# Substitutions in a nanobody against an ester cyclase

The target is an ester cyclase from Pseudomonadota.

Target sequence: MPTLQDVYLACLDCLNRQAFDELGTFVDDTVEHNGRPFGLSGYRDMLVNDFADIPDLRFEADILVSDANRIAARLSFDCTPKAAFMGLPVNGRKVQFCEHVFYEFGHNKIRRVWSVIDKAAIEHPLG

Starting nanobody, numbered sequentially like the target: QVQLVESGGGLVQPGRSLRLSCAASGYSFLILKMAWYRQAPGKQRELVASITILGRTKYADSVKGRFTISRDNGKNTVYLQMNSLKPEDTAVYYCNVNGQDYWGQGTQVTVSS

Backbone model:
């Protein structure tokens, strides 16, 4: 039986393959993101837009901690946003940053996501 | 405690190839990253290559194009294919998991005429 961390890593692999039609395997229909009721379609749209804005986007997990129904992750990124990103004029420069995120799962699907991106790591080098 | 067993080292002539392997066991945690380090006599241990569970690789500049890291996630085993070996590749090679301070005995690689 796969662990919750195994399920989450399969979800990250799904994102890295841009297999968005498979996202419903990993994300609940009623998913909330930072308190907003995105639903599966909204969550998918957010990710589609992220990959459109950052074609070399790739999710990597540096730290995973879990209990029965939650995951805490430190995700690391090394990628090249084409234009503005988080209101910063990245404009095709390669940036490195992390995301700290908590997930709540139900029936092995993501129900709630709380995410914070380290904007300072992007802003500092842009000077 | 994690156990790391490196194998595949040996004495070879310059220009030849070796394939190292390392099996990790005794762990109760997910292995997100596996790596090869090497230590030559009188030198500090240095990173050679790393690979994440999702397949992202990194290489030291001195080995790019000659060495290839790979892993079998199902067996928690990491490999290092070393082609075009040079005398400066002579070292004890160690594998590592998750960047933690756990080390095995290593495997000696000696490149000499």
């Amino acid at each position: 039986m796969p662990t919750l961390q195994d399920v989450y890593l399969a979800c990250l692999d799904c994102l890295n393959r841009q297999a968005f039609d498979e996202l419903g395997t990993f994300v609940d229909d009623t998913v909330e993101h930072n308190g907003r009721p995105f639903g599966l379609s909204g969550y998918r749209d957010m990710l589609v837009n992220d990959f459109a804005d950052i074609p070399d986007l790739r999710f990597e997990a540096d730290i995973l901690v879990s209990d029965a129904n939650r995951i805490a992750a430190r995700l690391s990124f090394d990628c090249t946003p084409k234009a503005a990103f988080m209101g910063l004029p990245v404009n095709g420069r390669k940036v490195q940053f992390c995301e700290h995120v908590f997930y709540e799962f139900g029936h092995n699907k993501i129900r709630r996501v709380w995410s914070v991106i380290d904007k300072a790591a992007i802003e500092h080098p842009l000077g | 405690q994690v156990q790391l067993v490196e194998s595949g080292g040996g004495l070879v002539q310059p220009g030849r190839s070796l394939r190292l392997s390392c099996a990790a066991s005794g762990y109760s945690f997910l292995i997100l990253k596996m790596a090869w380090y090497r230590q030559a006599p009188g030198k500090q241990r240095e990173l050679v290559a790393s690979i994440t569970i999702l397949g992202r690789t990194k290489y030291a500049d001195s080995v790019k194009g000659r060495f290839t890291i790979s892993r079998d996630n199902g067996k928690n085993t990491v490999y290092l294919q070393m082609n075009s070996l040079k005398p400066e590749d002579t070292a004890v090679y160690y594998c590592n998991v998750n960047g933690q301070d756990y080390w095995g005995q290593g495997t000696q690689v000696t490149v000499s005429s």

All structures and outcomes here are computed predictions, and none has been measured in a laboratory.

## L54V

Problem: What happens when L54, in the binder's CDR2, becomes valine?

Solution: The predicted effect is negative, so the starting design remains the incumbent, the best so far. Leucine lies against the target's L12 and E60, and its backbone hydrogen-bonds to target R58. The variant cannot be placed reliably. Valine is shorter and branches near the backbone, so it may fall short of L12.

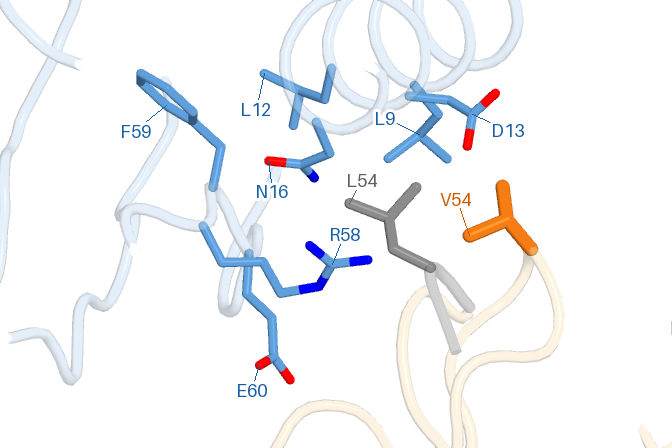
L54V near target L12, R58 and E60, with the old side chain gray, the new one orange and target residues blue. The close-ups each come from a single predicted structure, whose polar contacts are dashed; a bond that most other predictions lack is treated as absent in the text.

## T52Y

Problem: How does tyrosine compare with threonine at CDR2 position 52?

Solution: It comes out ahead in the prediction, and T52Y is carried forward. Threonine touches and hydrogen-bonds to E60, on a target strand. Tyrosine keeps the contact but loses the bond. Meanwhile, the backbones of binder L54 and G55 gain hydrogen bonds to E60, and binder R56 gains one to the backbone of target R58. The ring may help seat the whole loop.

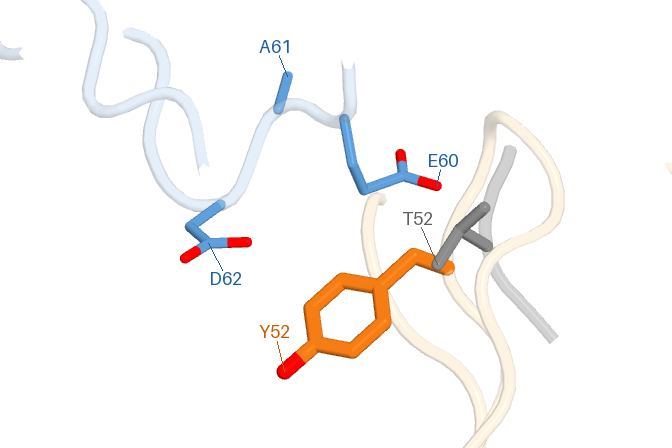
T52Y beside target E60, A61 and D62.

## Y52N

Problem: What follows if asparagine takes the place of binder Y52?

Solution: Predicted binding is sharply reduced, and Y52 stays. The ring rests against target E60, whereas the asparagine variant has no dependable docking arrangement. A small amide can form hydrogen bonds but probably cannot replace that broad surface.

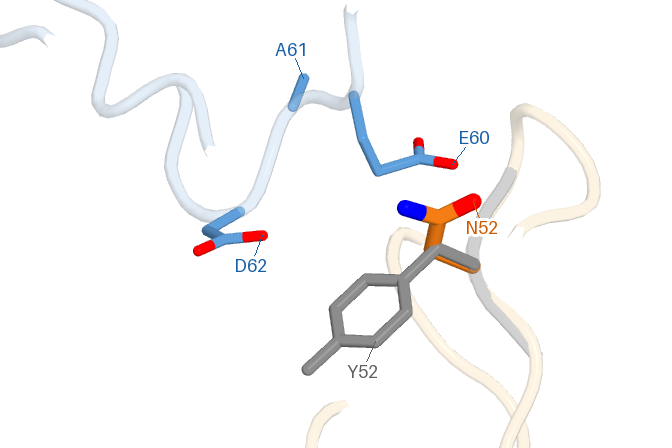
Y52N laid onto the earlier design's pose, with target E60, A61 and D62.

## L30A

Problem: How does the binder fare with L30, in CDR1, trimmed to alanine?

Solution: The variant ranks better and becomes the incumbent. Leucine contacts L9 on a target helix, while alanine only grazes Q5 and L9. The gains lie elsewhere: binder L32 reaches target L9, and binder Y52 touches and hydrogen-bonds to target D62. Removing leucine may let these residues settle closer.

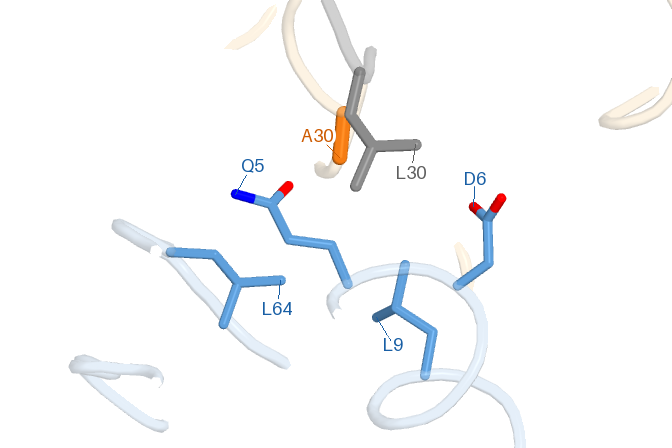
L30A near target Q5, D6, L9 and L64.

## L32F

Problem: What does phenylalanine do in place of the binder's CDR1 residue L32?

Solution: It is expected to hurt badly, so L32 is retained. Leucine nestles between the target's helical L9 and the strand from A61 to L64. With phenylalanine, no convincing complex emerges. Both side chains are hydrophobic, which suggests the ring has the wrong size or shape.

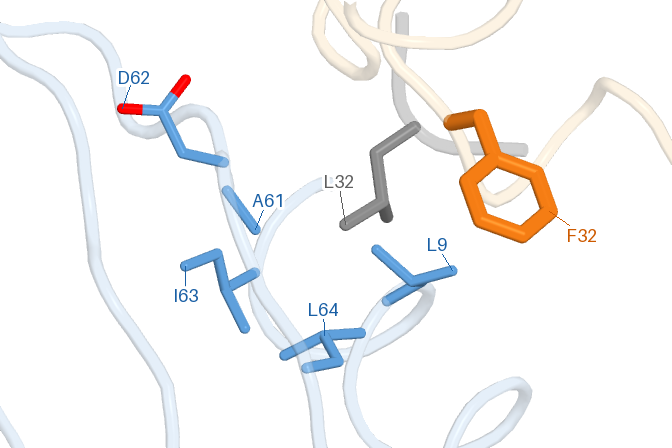
L32F laid onto the earlier design's pose, with target L9 and A61 to L64.

## L32Y/Y52S/I53S/L54N

Problem: What is the effect of changing CDR1 position 32 and CDR2 positions 52 to 54 together?

Solution: The variant falls far behind in the prediction, and the incumbent stands. The original residues cover the target's L9, L12, D13 and E60 to L64, while the variant's placement is uncertain. It adds bulk at 32 and makes the CDR2 side chains smaller or more polar, plausibly sacrificing packing. This variant alone cannot apportion the blame.

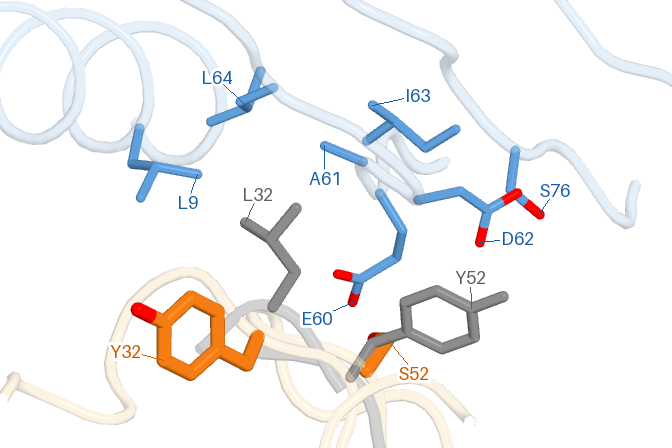
L32Y and Y52S laid onto the earlier design's pose, with target L9, E60 to L64 and S76.

## A30R

Problem: How does arginine perform at the binder's position 30?

Solution: Predicted binding is improved, and A30R is kept. Where alanine merely brushes the target, arginine hydrogen-bonds to T3 and Q5, forms a salt bridge with D6 and leans on L9. Binder L32 loses its L9 contact. This end of the target helix offers polar partners that neither leucine nor alanine can satisfy, which likely explains the gain.

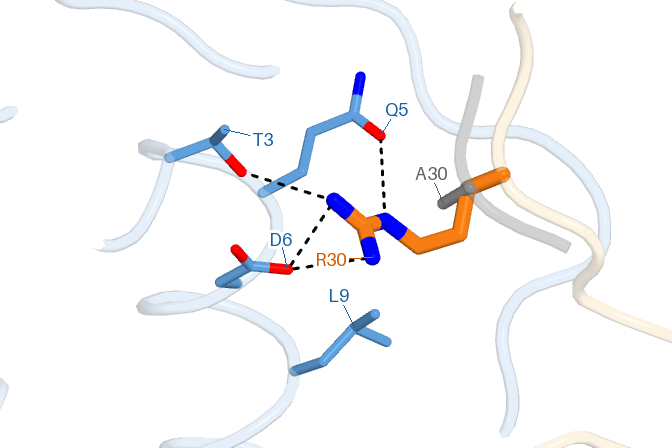
A30R with target T3, Q5, D6 and L9.

## L32W

Problem: With R30 in place, what comes of putting tryptophan at binder position 32?

Solution: The variant ranks far worse and is dropped. Leucine sits along target A61 to L64, but tryptophan leaves the binder without a trustworthy position. As with phenylalanine, crowding against the strand is a likely cause.

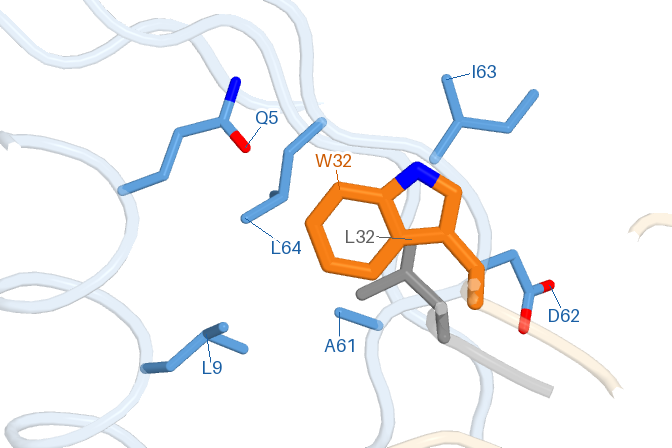
L32W near target Q5, L9 and A61 to L64.

## L54P

Problem: How does the CDR2 loop respond to proline at position 54?

Solution: The predicted effect is strongly negative, so the incumbent keeps L54. Leucine contacts target L12 and E60, with a backbone hydrogen bond to E60. The proline variant yields no reliable arrangement. Proline lacks a backbone NH, restricts the loop's shape and has little reach, and any of these could matter.

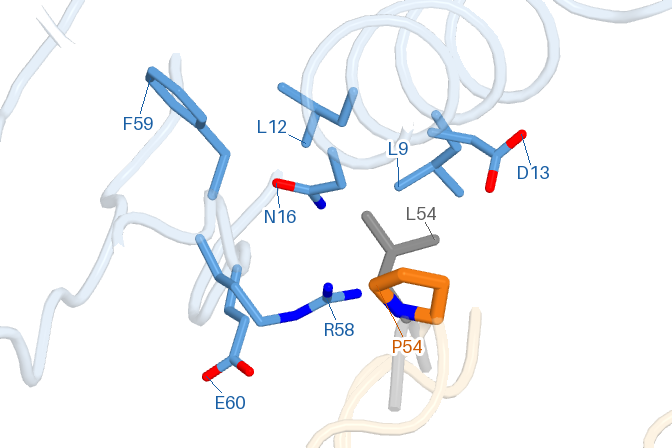
L54P near target L12, R58 and E60.

## L54F

Problem: What does phenylalanine do at that same binder position?

Solution: Predicted binding is essentially unchanged, and the substitution is not adopted. The ring preserves leucine's contacts and backbone bond while extending to target L9 and D13, and binder R56 reaches target D78. However, binder R30 loses its bond to target Q5, and binder I53 loses touch with L9. The gains and losses may cancel.

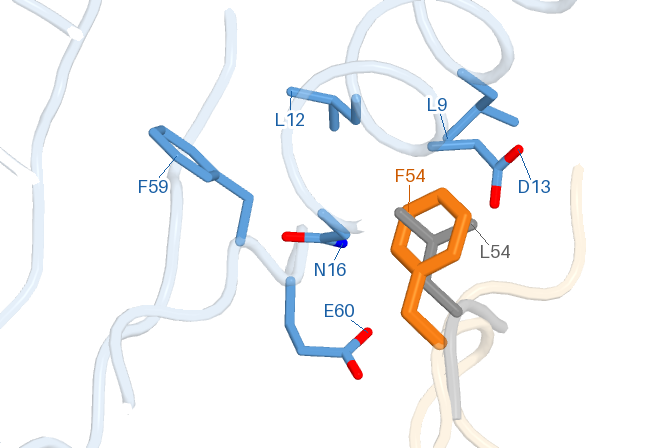
L54F with target L9, L12, D13 and E60.

## G55K

Problem: What happens when the binder's G55, in CDR2, becomes lysine?

Solution: The predicted effect is roughly neutral, leaving the incumbent in place. Both residues hydrogen-bond to target E60 through their backbone, and binder Y52 picks up a contact with target S76. Lysine forms no salt bridge despite the nearby acid, so its side chain seems to contribute little.

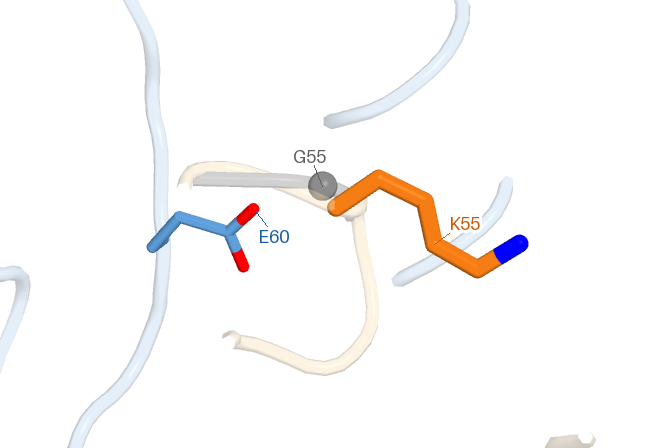
G55K beside target E60.

## L32Y

Problem: How does tyrosine at binder position 32 fare as a single substitution?

Solution: It comes out far behind in the prediction, and L32 stays. Leucine's fit along target A61 to L64 gives way to an unresolved binding position. All three aromatic residues tried here behave alike, pointing to limited room. L32Y alone could also account for the earlier combined variant's result, although the other substitutions there may have contributed.

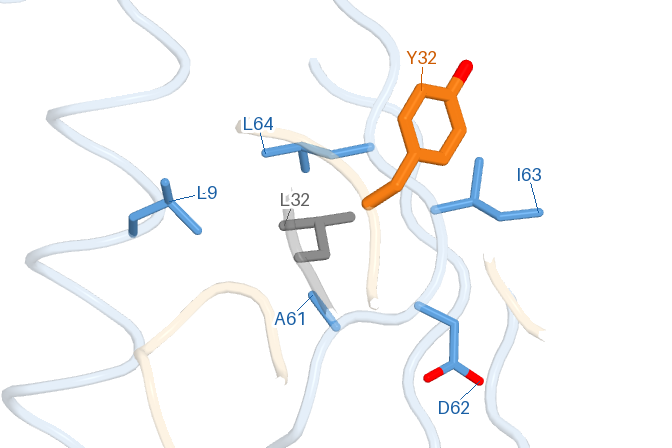
L32Y near target L9 and A61 to L64.

## R30H/I53L/L54F/G55K

Problem: What results from histidine at CDR1 position 30 together with leucine, phenylalanine and lysine at CDR2 positions 53 to 55?

Solution: The combination is expected to help and becomes the incumbent. H30 gives up arginine's salt bridge and its bond to target T3, but hydrogen-bonds to Q5 and D6 and touches Q5 and L9. L53 keeps the contact with target L9 and adds a backbone bond to E60. F54 adds contact with target D13, and K55 retains the backbone bond to E60.

Elsewhere, binder L32 regains target L9, while binder R56 lies against target S76 and D78 and loses its bond to the R58 backbone. L54F and G55K are each neutral alone, so the substitutions may cooperate, but this variant credits none individually.

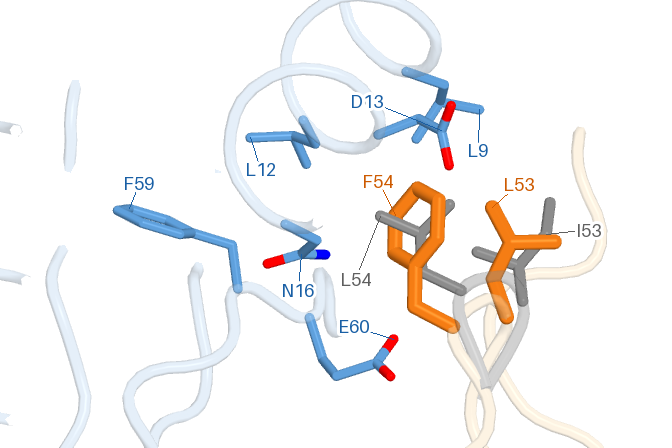
L54F and I53L with target L9, L12, D13 and E60.

## F54L

Problem: What happens if binder position 54 now returns to leucine?

Solution: Predicted binding is greatly reduced, so F54 remains. Leucine still touches target L12 and E60 and keeps its backbone bond, but the D13 contact disappears, as does binder L53's backbone bond to E60. The two side chains perform about equally in the earlier background, so the ring's value appears to depend on the accompanying substitutions. Here it may hold the loop against the strand.

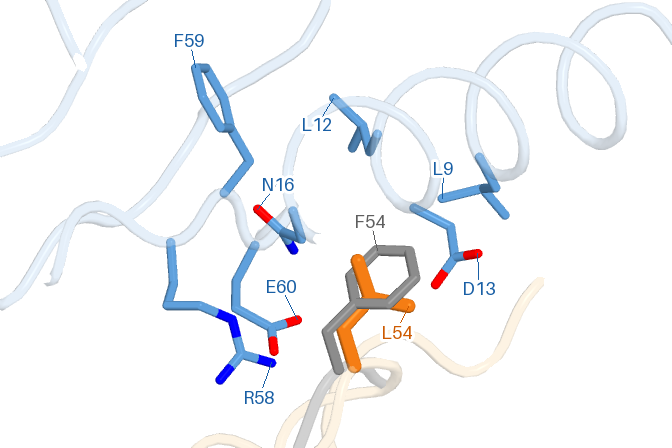
F54L with target L12, D13 and E60.

## Y52S

Problem: How does serine alone compare with tyrosine at binder position 52?

Solution: It ranks much worse, and Y52 is retained. Tyrosine lies across target E60 and D62 and hydrogen-bonds to D62 and S76, whereas serine touches and bonds to E60 only. Binder R56 regains its bond to the target's R58 backbone but loses its backbone bond to E60 and its packing against S76. Like threonine and asparagine, serine is probably too short to span these strands.

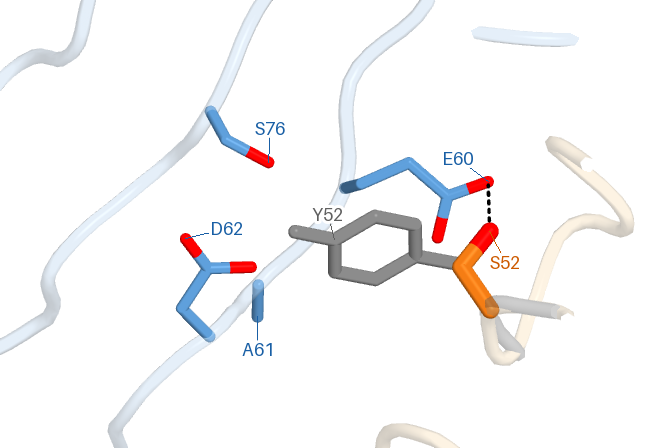
Y52S with target E60, A61, D62 and S76.

## L32S/Y52F/L53V/R56D

Problem: What is the joint effect of serine at CDR1 position 32 and phenylalanine, valine and aspartate at CDR2 positions 52, 53 and 56?

Solution: The predicted effect is heavily negative, and the incumbent holds. The variant has no credible placement. L32S and L53V shrink side chains that meet target L9, and Y52F removes the hydroxyl that can bond to target D62 and S76. R56D replaces an arginine lying along target E60 and S76 to D78 with a negative charge that those acids may repel. The individual effects cannot be separated.

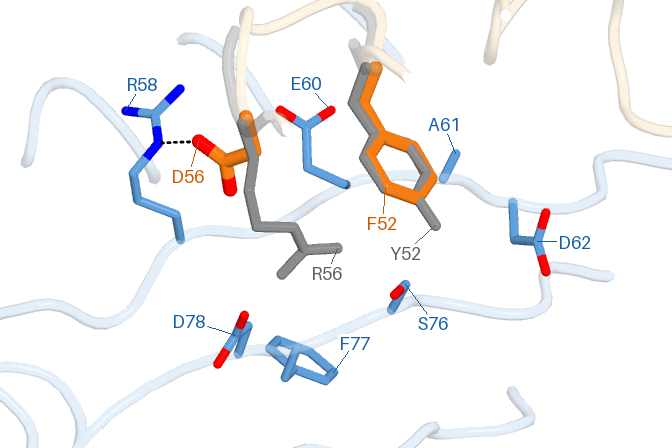
R56D and Y52F near target E60, D62 and S76 to D78.

## What this target wants from a binder

The best design overall carries L30H/T52Y/I53L/L54F/G55K. It ranks far better than the start in the prediction, and its modelled interface is moderately confident.

Final sequence: QVQLVESGGGLVQPGRSLRLSCAASGYSFHILKMAWYRQAPGKQRELVASIYLFKRTKYADSVKGRFTISRDNGKNTVYLQMNSLKPEDTAVYYCNVNGQDYWGQGTQVTVSS

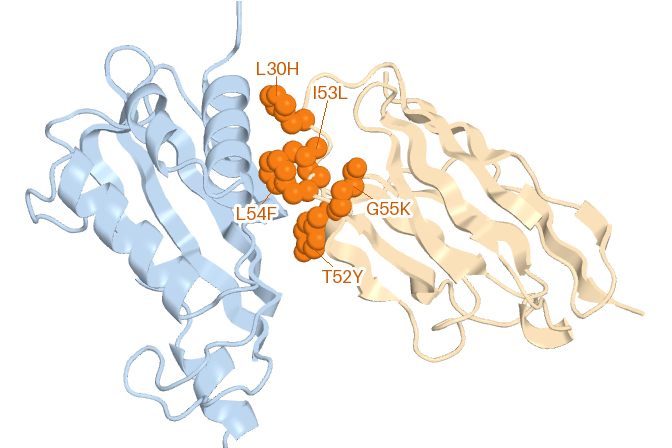
The final complex, with the target pale blue, the binder pale orange and side chains that differ from the start as orange spheres.

In CDR1, the predictions favor a polar side chain at position 30 that reaches the target's Q5 and D6: arginine, or histidine within the final combination. They favor leucine at 32, between target L9 and the A61 to L64 strand.

In CDR2, they favor tyrosine at 52, spanning target E60, D62 and S76, and leucine at 53 paired with phenylalanine at 54 against the helix bearing L9, L12 and D13. The backbone from 53 to 56 hydrogen-bonds to target E60, apparently anchoring the loop. Position 55 accepts glycine or lysine. R56 covers target S76 to D78, although it is never varied alone.

The predictions argue against aromatic rings at 32, small polar residues at 52, and valine or proline at 54, as well as leucine at 54 once the other final substitutions are present.